Q: What is the target, and where does the binder sit?

A: It is an antibiotic biosynthesis monooxygenase from Actinomycetes. A helical minibinder of 94 residues lies across a helix, a long loop and the neighbouring strands. All structures here are computed, and so is every verdict on whether binding rises, falls or holds.

Q: The target sequence is: MVPLIAIVELHIDVTKADDAKTAIREMLSETRSFDGCERVDVLVDQDDPGHLRLYEVWETKEHNAAYSQWRRGPGRSTSLGPLLTTTPASAKFAVDDSI

The starting binder is: RLAEIEDKLGALAEAASKYSDRLFNAIQDFLDMVMLVSDRPDLLAKSIEENVPLLERAIKIAEKEEGGDPNVRQIIKDLEEVIVEAKAYAKELQ

Modelled complex:
Amino acid sequence: MVPLIAIVELHIDVTKADDAKTAIREMLSETRSFDGCERVDVLVDQDDPGHLRLYEVWETKEHNAAYSQWRRGPGRSTSLGPLLTTTPASAKFAVDDSI
Amino acid sequence: RLAEIEDKLGALAEAASKYSDRLFNAIQDFLDMVMLVSDRPDLLAKSIEENVPLLERAIKIAEKEEGGDPNVRQIIKDLEEVIVEAKAYAKELQ
């Protein structure tokens, strides 16, 4: 099984930065505790403090899929959406150890 | 109306998990991004519109790679119907 890297782009209203940090911290505590989540880093664009990128490391793509299903059902949160300035995006990657 | 689209896509993702990793992943990605802004009608329409083409691309690739499997063809047919519903819903939000 190969690790999955998920990158999630978030754009936060900087006038609500404290609320956004609280919401993200609470969501990520659940993400980090989820089976197969190895690490989540919150990266901040040095040129745009409202542009965040979540760097997620999952043991397998199946673990990430189970997390996504949980997040859409029992783990659903409505705290982050109000704090966004535009649509989020994500991309999934595999690690290429041959380079 | 969003809930109905979500339920249909969830069922299609479950079906796809047996026959097509490409369709499964594409449906999951669609749901993840759209549902994150489900309580923002101003962003929801944009999210649907941005993510439909990605799902359509996955359909084209799956037809080429896996279209001989009647289960995949049925999932694609059902998925195309939900895409029509999603586009109509996005227009209503605007």

Does p.Glu50Met make this binder stickier to the target?

A: No, it is predicted to be less sticky. Glu50, in the binder's third helix, hydrogen bonds to target Thr87. Methionine only grazes that residue, and binder Lys46 also loses its hydrogen bond to target Thr86. These threonines seem to prefer polar partners.

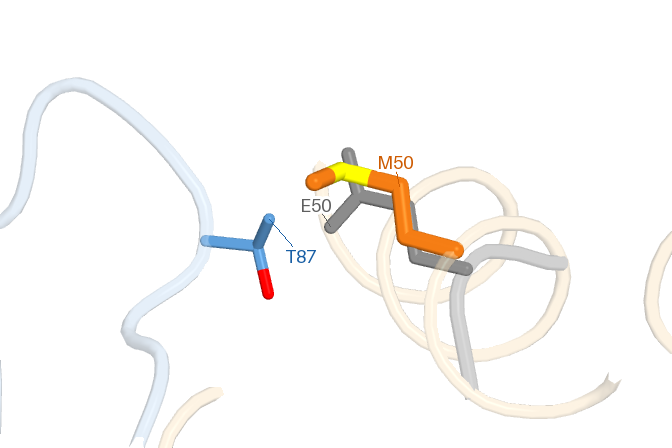
The p.Glu50Met swap beside target Thr87, with the old side chain gray, the new one orange and target residues blue. The close-ups each come from a single predicted structure, whose polar contacts are dashed; the description keeps to bonds found in a majority of the models.

Q: Compared with the current lead, still the starting design, does p.Met33Gln improve binding?

A: No, predicted binding declines. Met33, in the binder's second helix, rests against target Pro88, Ala89 and Ser90. Glutamine hydrogen bonds to Ser90 and the Ala89 backbone but leaves Pro88. The new bonds apparently cannot repay the lost nonpolar contact.

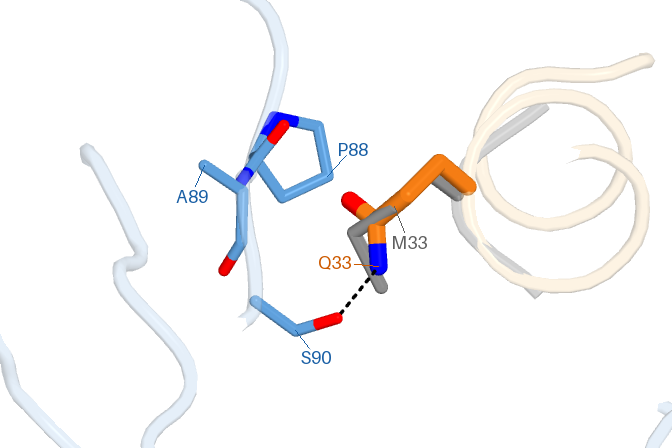
The p.Met33Gln swap with target Pro88, Ala89 and Ser90.

Q: Will the target be bound less tightly after p.Leu31Lys?

A: Yes, far less tightly in the model. Leu31, in the second helix, lies against target Arg72, and lysine puts a positive charge beside that positive side chain. Binder Glu6 also loses its salt bridge to target Arg76. Repulsion probably outweighs the contacts gained by binder Met35, Ser38 and Arg40.

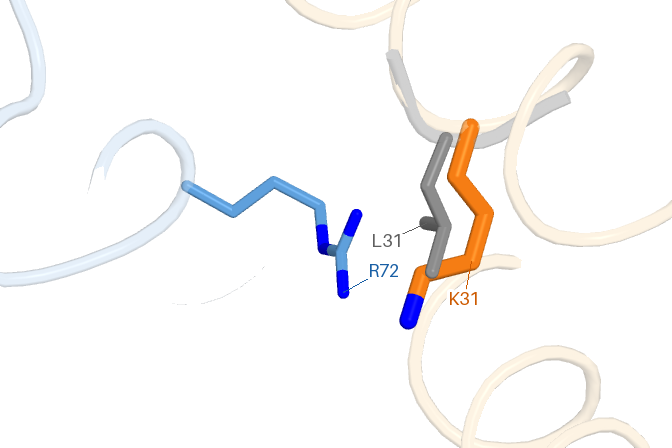
The p.Leu31Lys swap beside target Arg72.

Q: Does p.Phe24Thr make the binder stickier?

A: No, it is expected to be about equally sticky. Phe24, in the second helix, touches target Ala65, whereas threonine makes no lasting contact. Binder Gln28 also loses its hydrogen bond to target Arg72. Neither interaction looks essential.

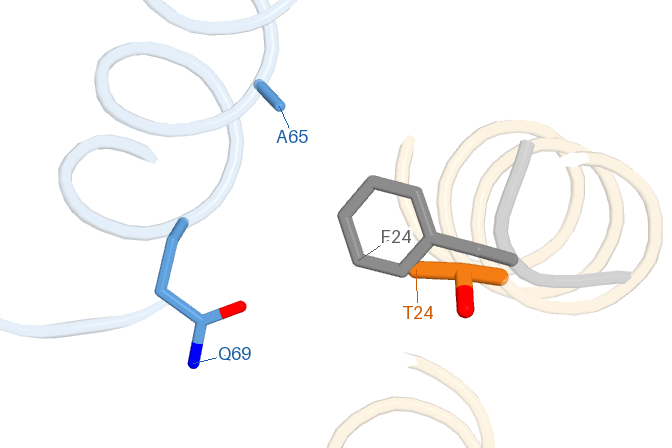
The p.Phe24Thr swap near target Ala65 and Gln69.

Q: Does p.Gln28Leu improve on the current lead?

A: No, computed binding is on a par. Gln28, in the second helix, meets target Gln69 and hydrogen bonds to Arg72. Leucine settles against target Ala65 instead, perhaps an even trade of polar for nonpolar contact.

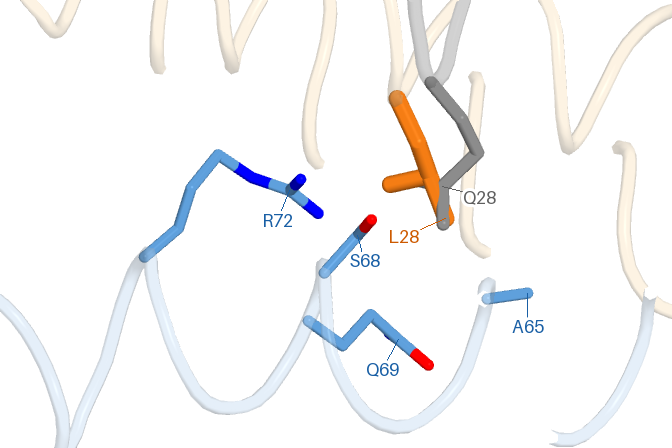
The p.Gln28Leu swap among target Ala65, Ser68, Gln69 and Arg72.

Q: Is the target held less tightly after p.Leu31Ala + p.Asp39Asn?

A: No, more tightly by prediction, and this variant becomes the current lead. Alanine largely withdraws from target Arg72. In the binder's loop, Asp39 only skims target Thr78, Gly81 and Pro82, while neutral asparagine hydrogen bonds to the Thr78 backbone and rests on Pro82. Binder Met35 and Ser38 also engage target Arg76. The loop may be better seated, but neither swap can be credited alone.

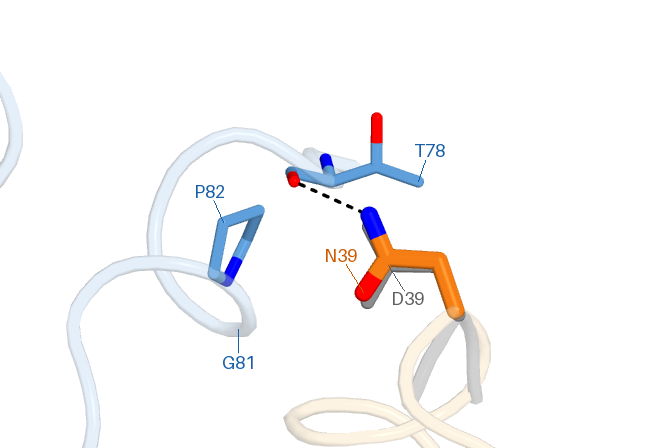
The p.Asp39Asn swap with target Thr78, Gly81 and Pro82.

Q: Does adding p.Gln28Met + p.Ala31Thr make it stickier?

A: No, the model has it less sticky. Methionine trades the hydrogen bond to target Arg72 for contact with Ser68, Gln69 and Arg72, and threonine leans on Arg72 too. Binder Asp32 loses its salt bridge to that arginine, while Met35 and Ser38 release target Arg76. Crowding around Arg72 is plausible, though either swap could be responsible.

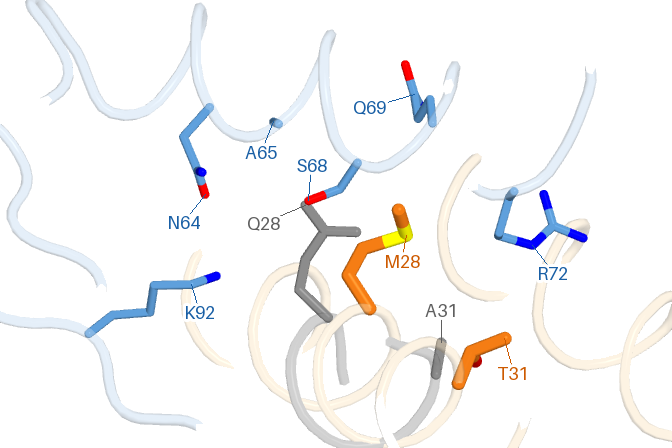
The p.Gln28Met + p.Ala31Thr swaps with target Asn64, Ala65, Ser68, Gln69, Arg72 and Lys92.

Q: Against the current lead, does p.Glu50His improve binding?

A: No, binding is predicted to decline. Histidine gives up the hydrogen bond to target Thr87 and merely brushes Thr87 and Ala89. Binder Lys46 lets go of target Thr86 and Thr87. Both replacements of Glu50 disturb Lys46, suggesting that the glutamate helps position it.

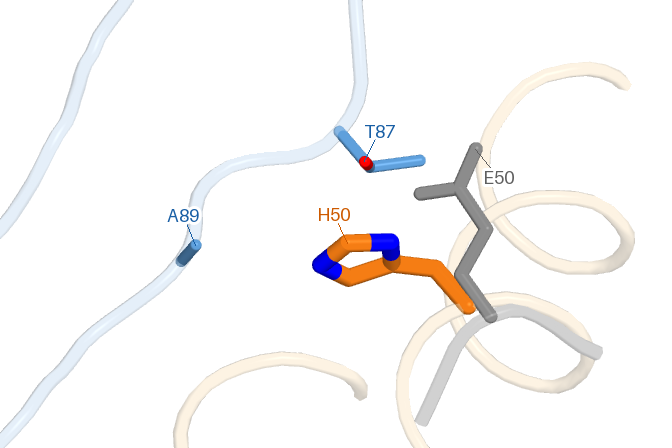
The p.Glu50His swap near target Thr87 and Ala89.

Q: Will the target be bound less tightly after p.Ser17Leu?

A: No, the prediction is tighter binding, making this the current lead. Ser17, in the binder's first helix, has no consistent target contact. Leucine reaches target Lys61 and Ala65, probably covering the alanine and the nonpolar stem of the lysine. Binder Gln28 also shifts its hydrogen bonding from target Arg72 to Asn64 and Ser68.

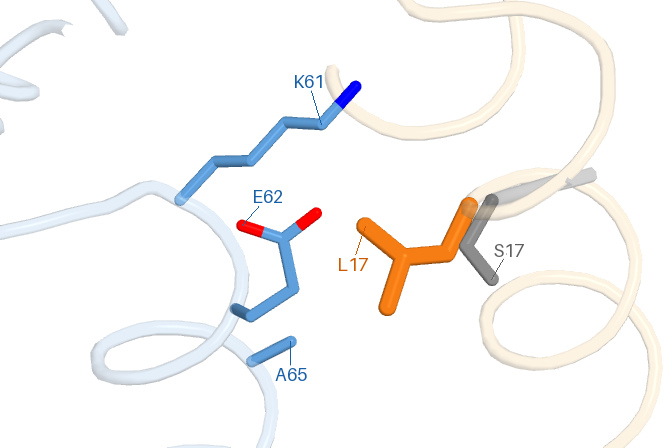
The p.Ser17Leu swap with target Lys61, Glu62 and Ala65.

Q: Does p.Leu54Lys make the binder stickier?

A: No, predicted stickiness is about the same. Leu54, in the third helix, stays clear of the target, and lysine only just reaches target Ala89. The position seems too peripheral to matter much.

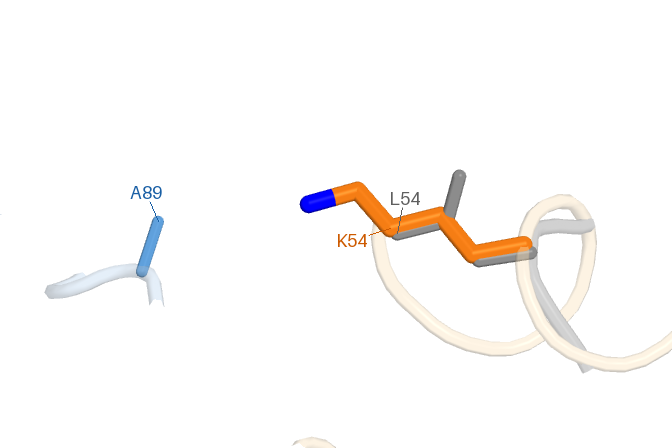
The p.Leu54Lys swap near target Ala89.

Q: Does p.Phe24Leu bind better than the current lead?

A: Yes, modelled binding improves, and it takes over as the current lead. Leucine gives up the ring's contact with target Ala65 and only grazes Lys61. Binder Leu17 now reaches target Glu62, Gln28 meets Ala65, and Met33 meets Val8. However, Gln28 loses its hydrogen bonds and binder Glu6 its salt bridge. Neighbours may settle better, but shrinking the residue to threonine brings no gain in the starting design, so the contacts do not fully explain this.

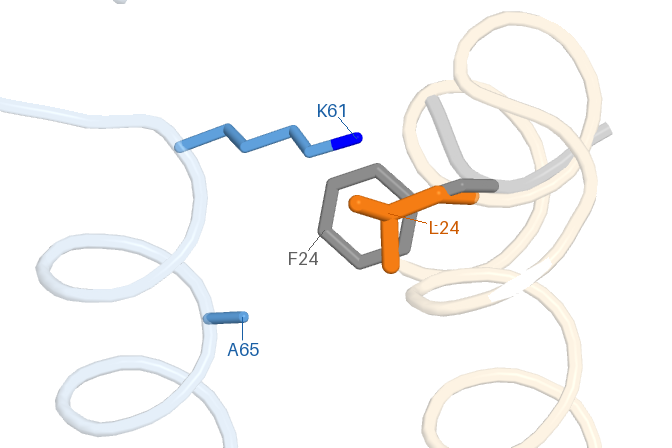
The p.Phe24Leu swap near target Lys61 and Ala65.

Q: Is the target held less tightly after p.Asp29Leu?

A: Yes, it is predicted to be held far less tightly. Asp29, in the second helix, hydrogen bonds to target Ser90 and forms a salt bridge with Lys92. Leucine lies against Ser90, Ala91 and Lys92 but can make neither bond, which likely explains the drop. Binder Leu17 and Met33 each lose a contact too.

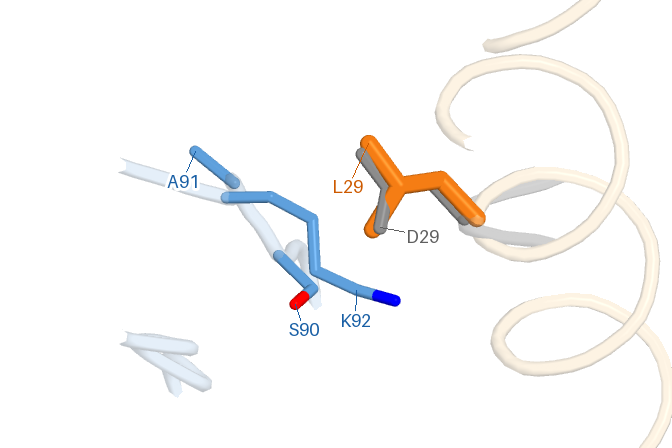
The p.Asp29Leu swap with target Ser90, Ala91 and Lys92.

Q: Does p.Ala13Arg + p.Met33Ile make the binder stickier?

A: No, less sticky by computation. In the first helix, Ala13 hardly reaches target Arg72, while arginine hydrogen bonds to target Gln69 and the Ala65 backbone. Isoleucine keeps methionine's contacts with target Pro88, Ala89 and Ser90 but misses Val8. Binder Asn39, Leu43 and Lys46 also lose contacts. The branched side chain may fit less well, but the two effects cannot be separated.

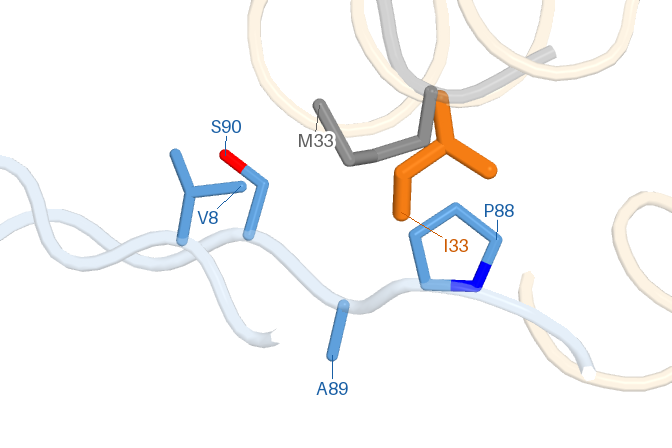
The p.Met33Ile swap with target Val8, Pro88, Ala89 and Ser90.

Q: Compared with the current lead, does p.Ser47Tyr improve binding?

A: No, expected binding is on a par. Both residues sit against target Thr87 from the third helix, so the ring finds no new partner. Binder Glu6 regains its salt bridge to target Arg76 while Met33 loses target Val8, changes that may cancel.

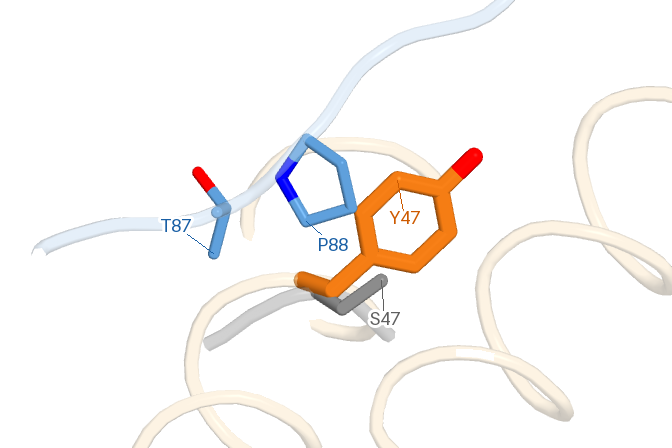
The p.Ser47Tyr swap beside target Thr87 and Pro88.

Q: Will the target be bound less tightly after p.Leu43Gln?

A: Yes, less tightly in the prediction. Leu43, in the third helix, covers target Thr86 and Thr87. Glutamine trades this for a hydrogen bond to the backbone of target Leu84, and binder Lys46 loses its bond to Thr86. The threonines' methyl groups probably benefit from a nonpolar neighbour.

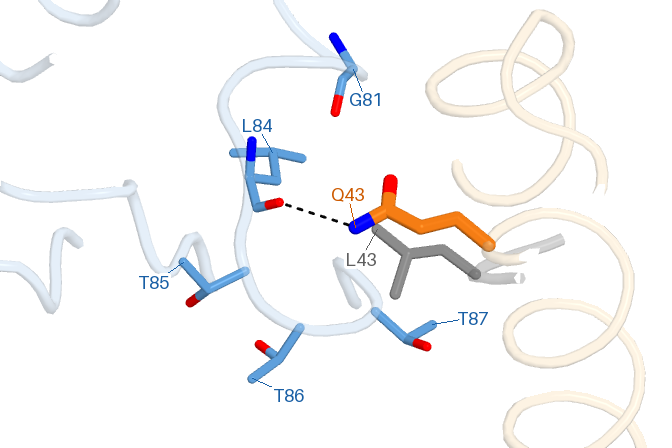
The p.Leu43Gln swap with target Gly81, Leu84, Thr85, Thr86 and Thr87.

Q: Does p.Asp32His + p.Ser38Trp make the binder stickier?

A: No, it is modelled as less sticky. Asp32, in the second helix, hydrogen bonds to target Ser68 and pairs with Arg72, while histidine scarcely meets either. In the loop, tryptophan replaces serine's hydrogen bond to target Arg76 with one to the Ser77 backbone, lying against Arg76 and Thr78. Binder Glu6 picks up Arg72, but Leu17, Met33 and Asn39 shed contacts. Losing the aspartate is a plausible cause, though tryptophan's bulk could also contribute.

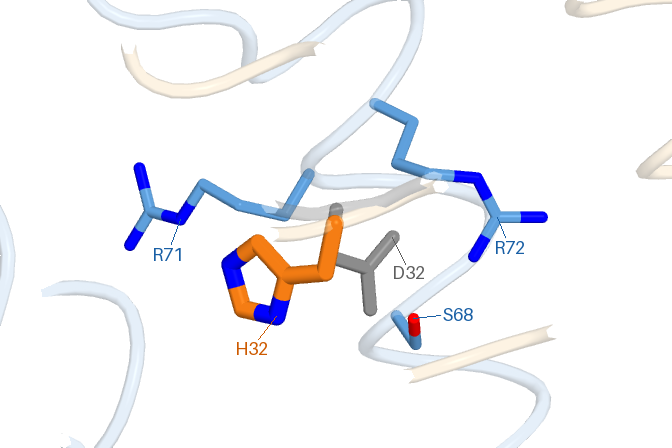
The p.Asp32His swap near target Ser68, Arg71 and Arg72.

Q: Which design is best overall?

A: The one carrying p.Ser17Leu + p.Phe24Leu + p.Leu31Ala + p.Asp39Asn. It is predicted to bind far better than the starting design, with a confidently modelled interface.

Its sequence is: RLAEIEDKLGALAEAALKYSDRLLNAIQDFADMVMLVSNRPDLLAKSIEENVPLLERAIKIAEKEEGGDPNVRQIIKDLEEVIVEAKAYAKELQ

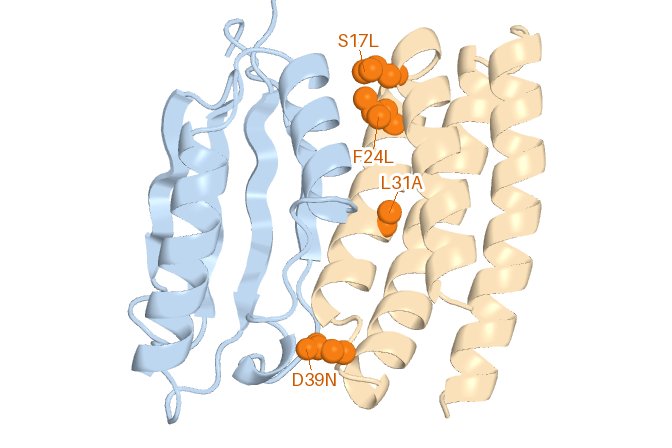
The final complex, with the target pale blue, the binder pale orange and side chains that differ from the start as orange spheres.

Q: What does this target want from a binder?

A: The predictions favor acidic residues facing its positive charges: binder Asp29 for target Lys92 and, less certainly, Asp32 for Arg72. They favor nonpolar cover from binder Leu17 on target Lys61 and Ala65, Met33 around Pro88, and Leu43 on Thr86 and Thr87, with leucine preferred to phenylalanine at binder position 24.

Binder Glu50 and Lys46 supply hydrogen bonds to those same threonines, and Arg40 holds the backbone of the target's loop. A small residue at binder position 31 together with asparagine at 39 is also favored, while positions 28, 47 and 54 each tolerate a swap.

The predictions argue against putting a positive charge beside target Arg72, removing the acid at binder position 29 or 50, or trading the nonpolar contacts at 33 and 43 for new hydrogen bonds.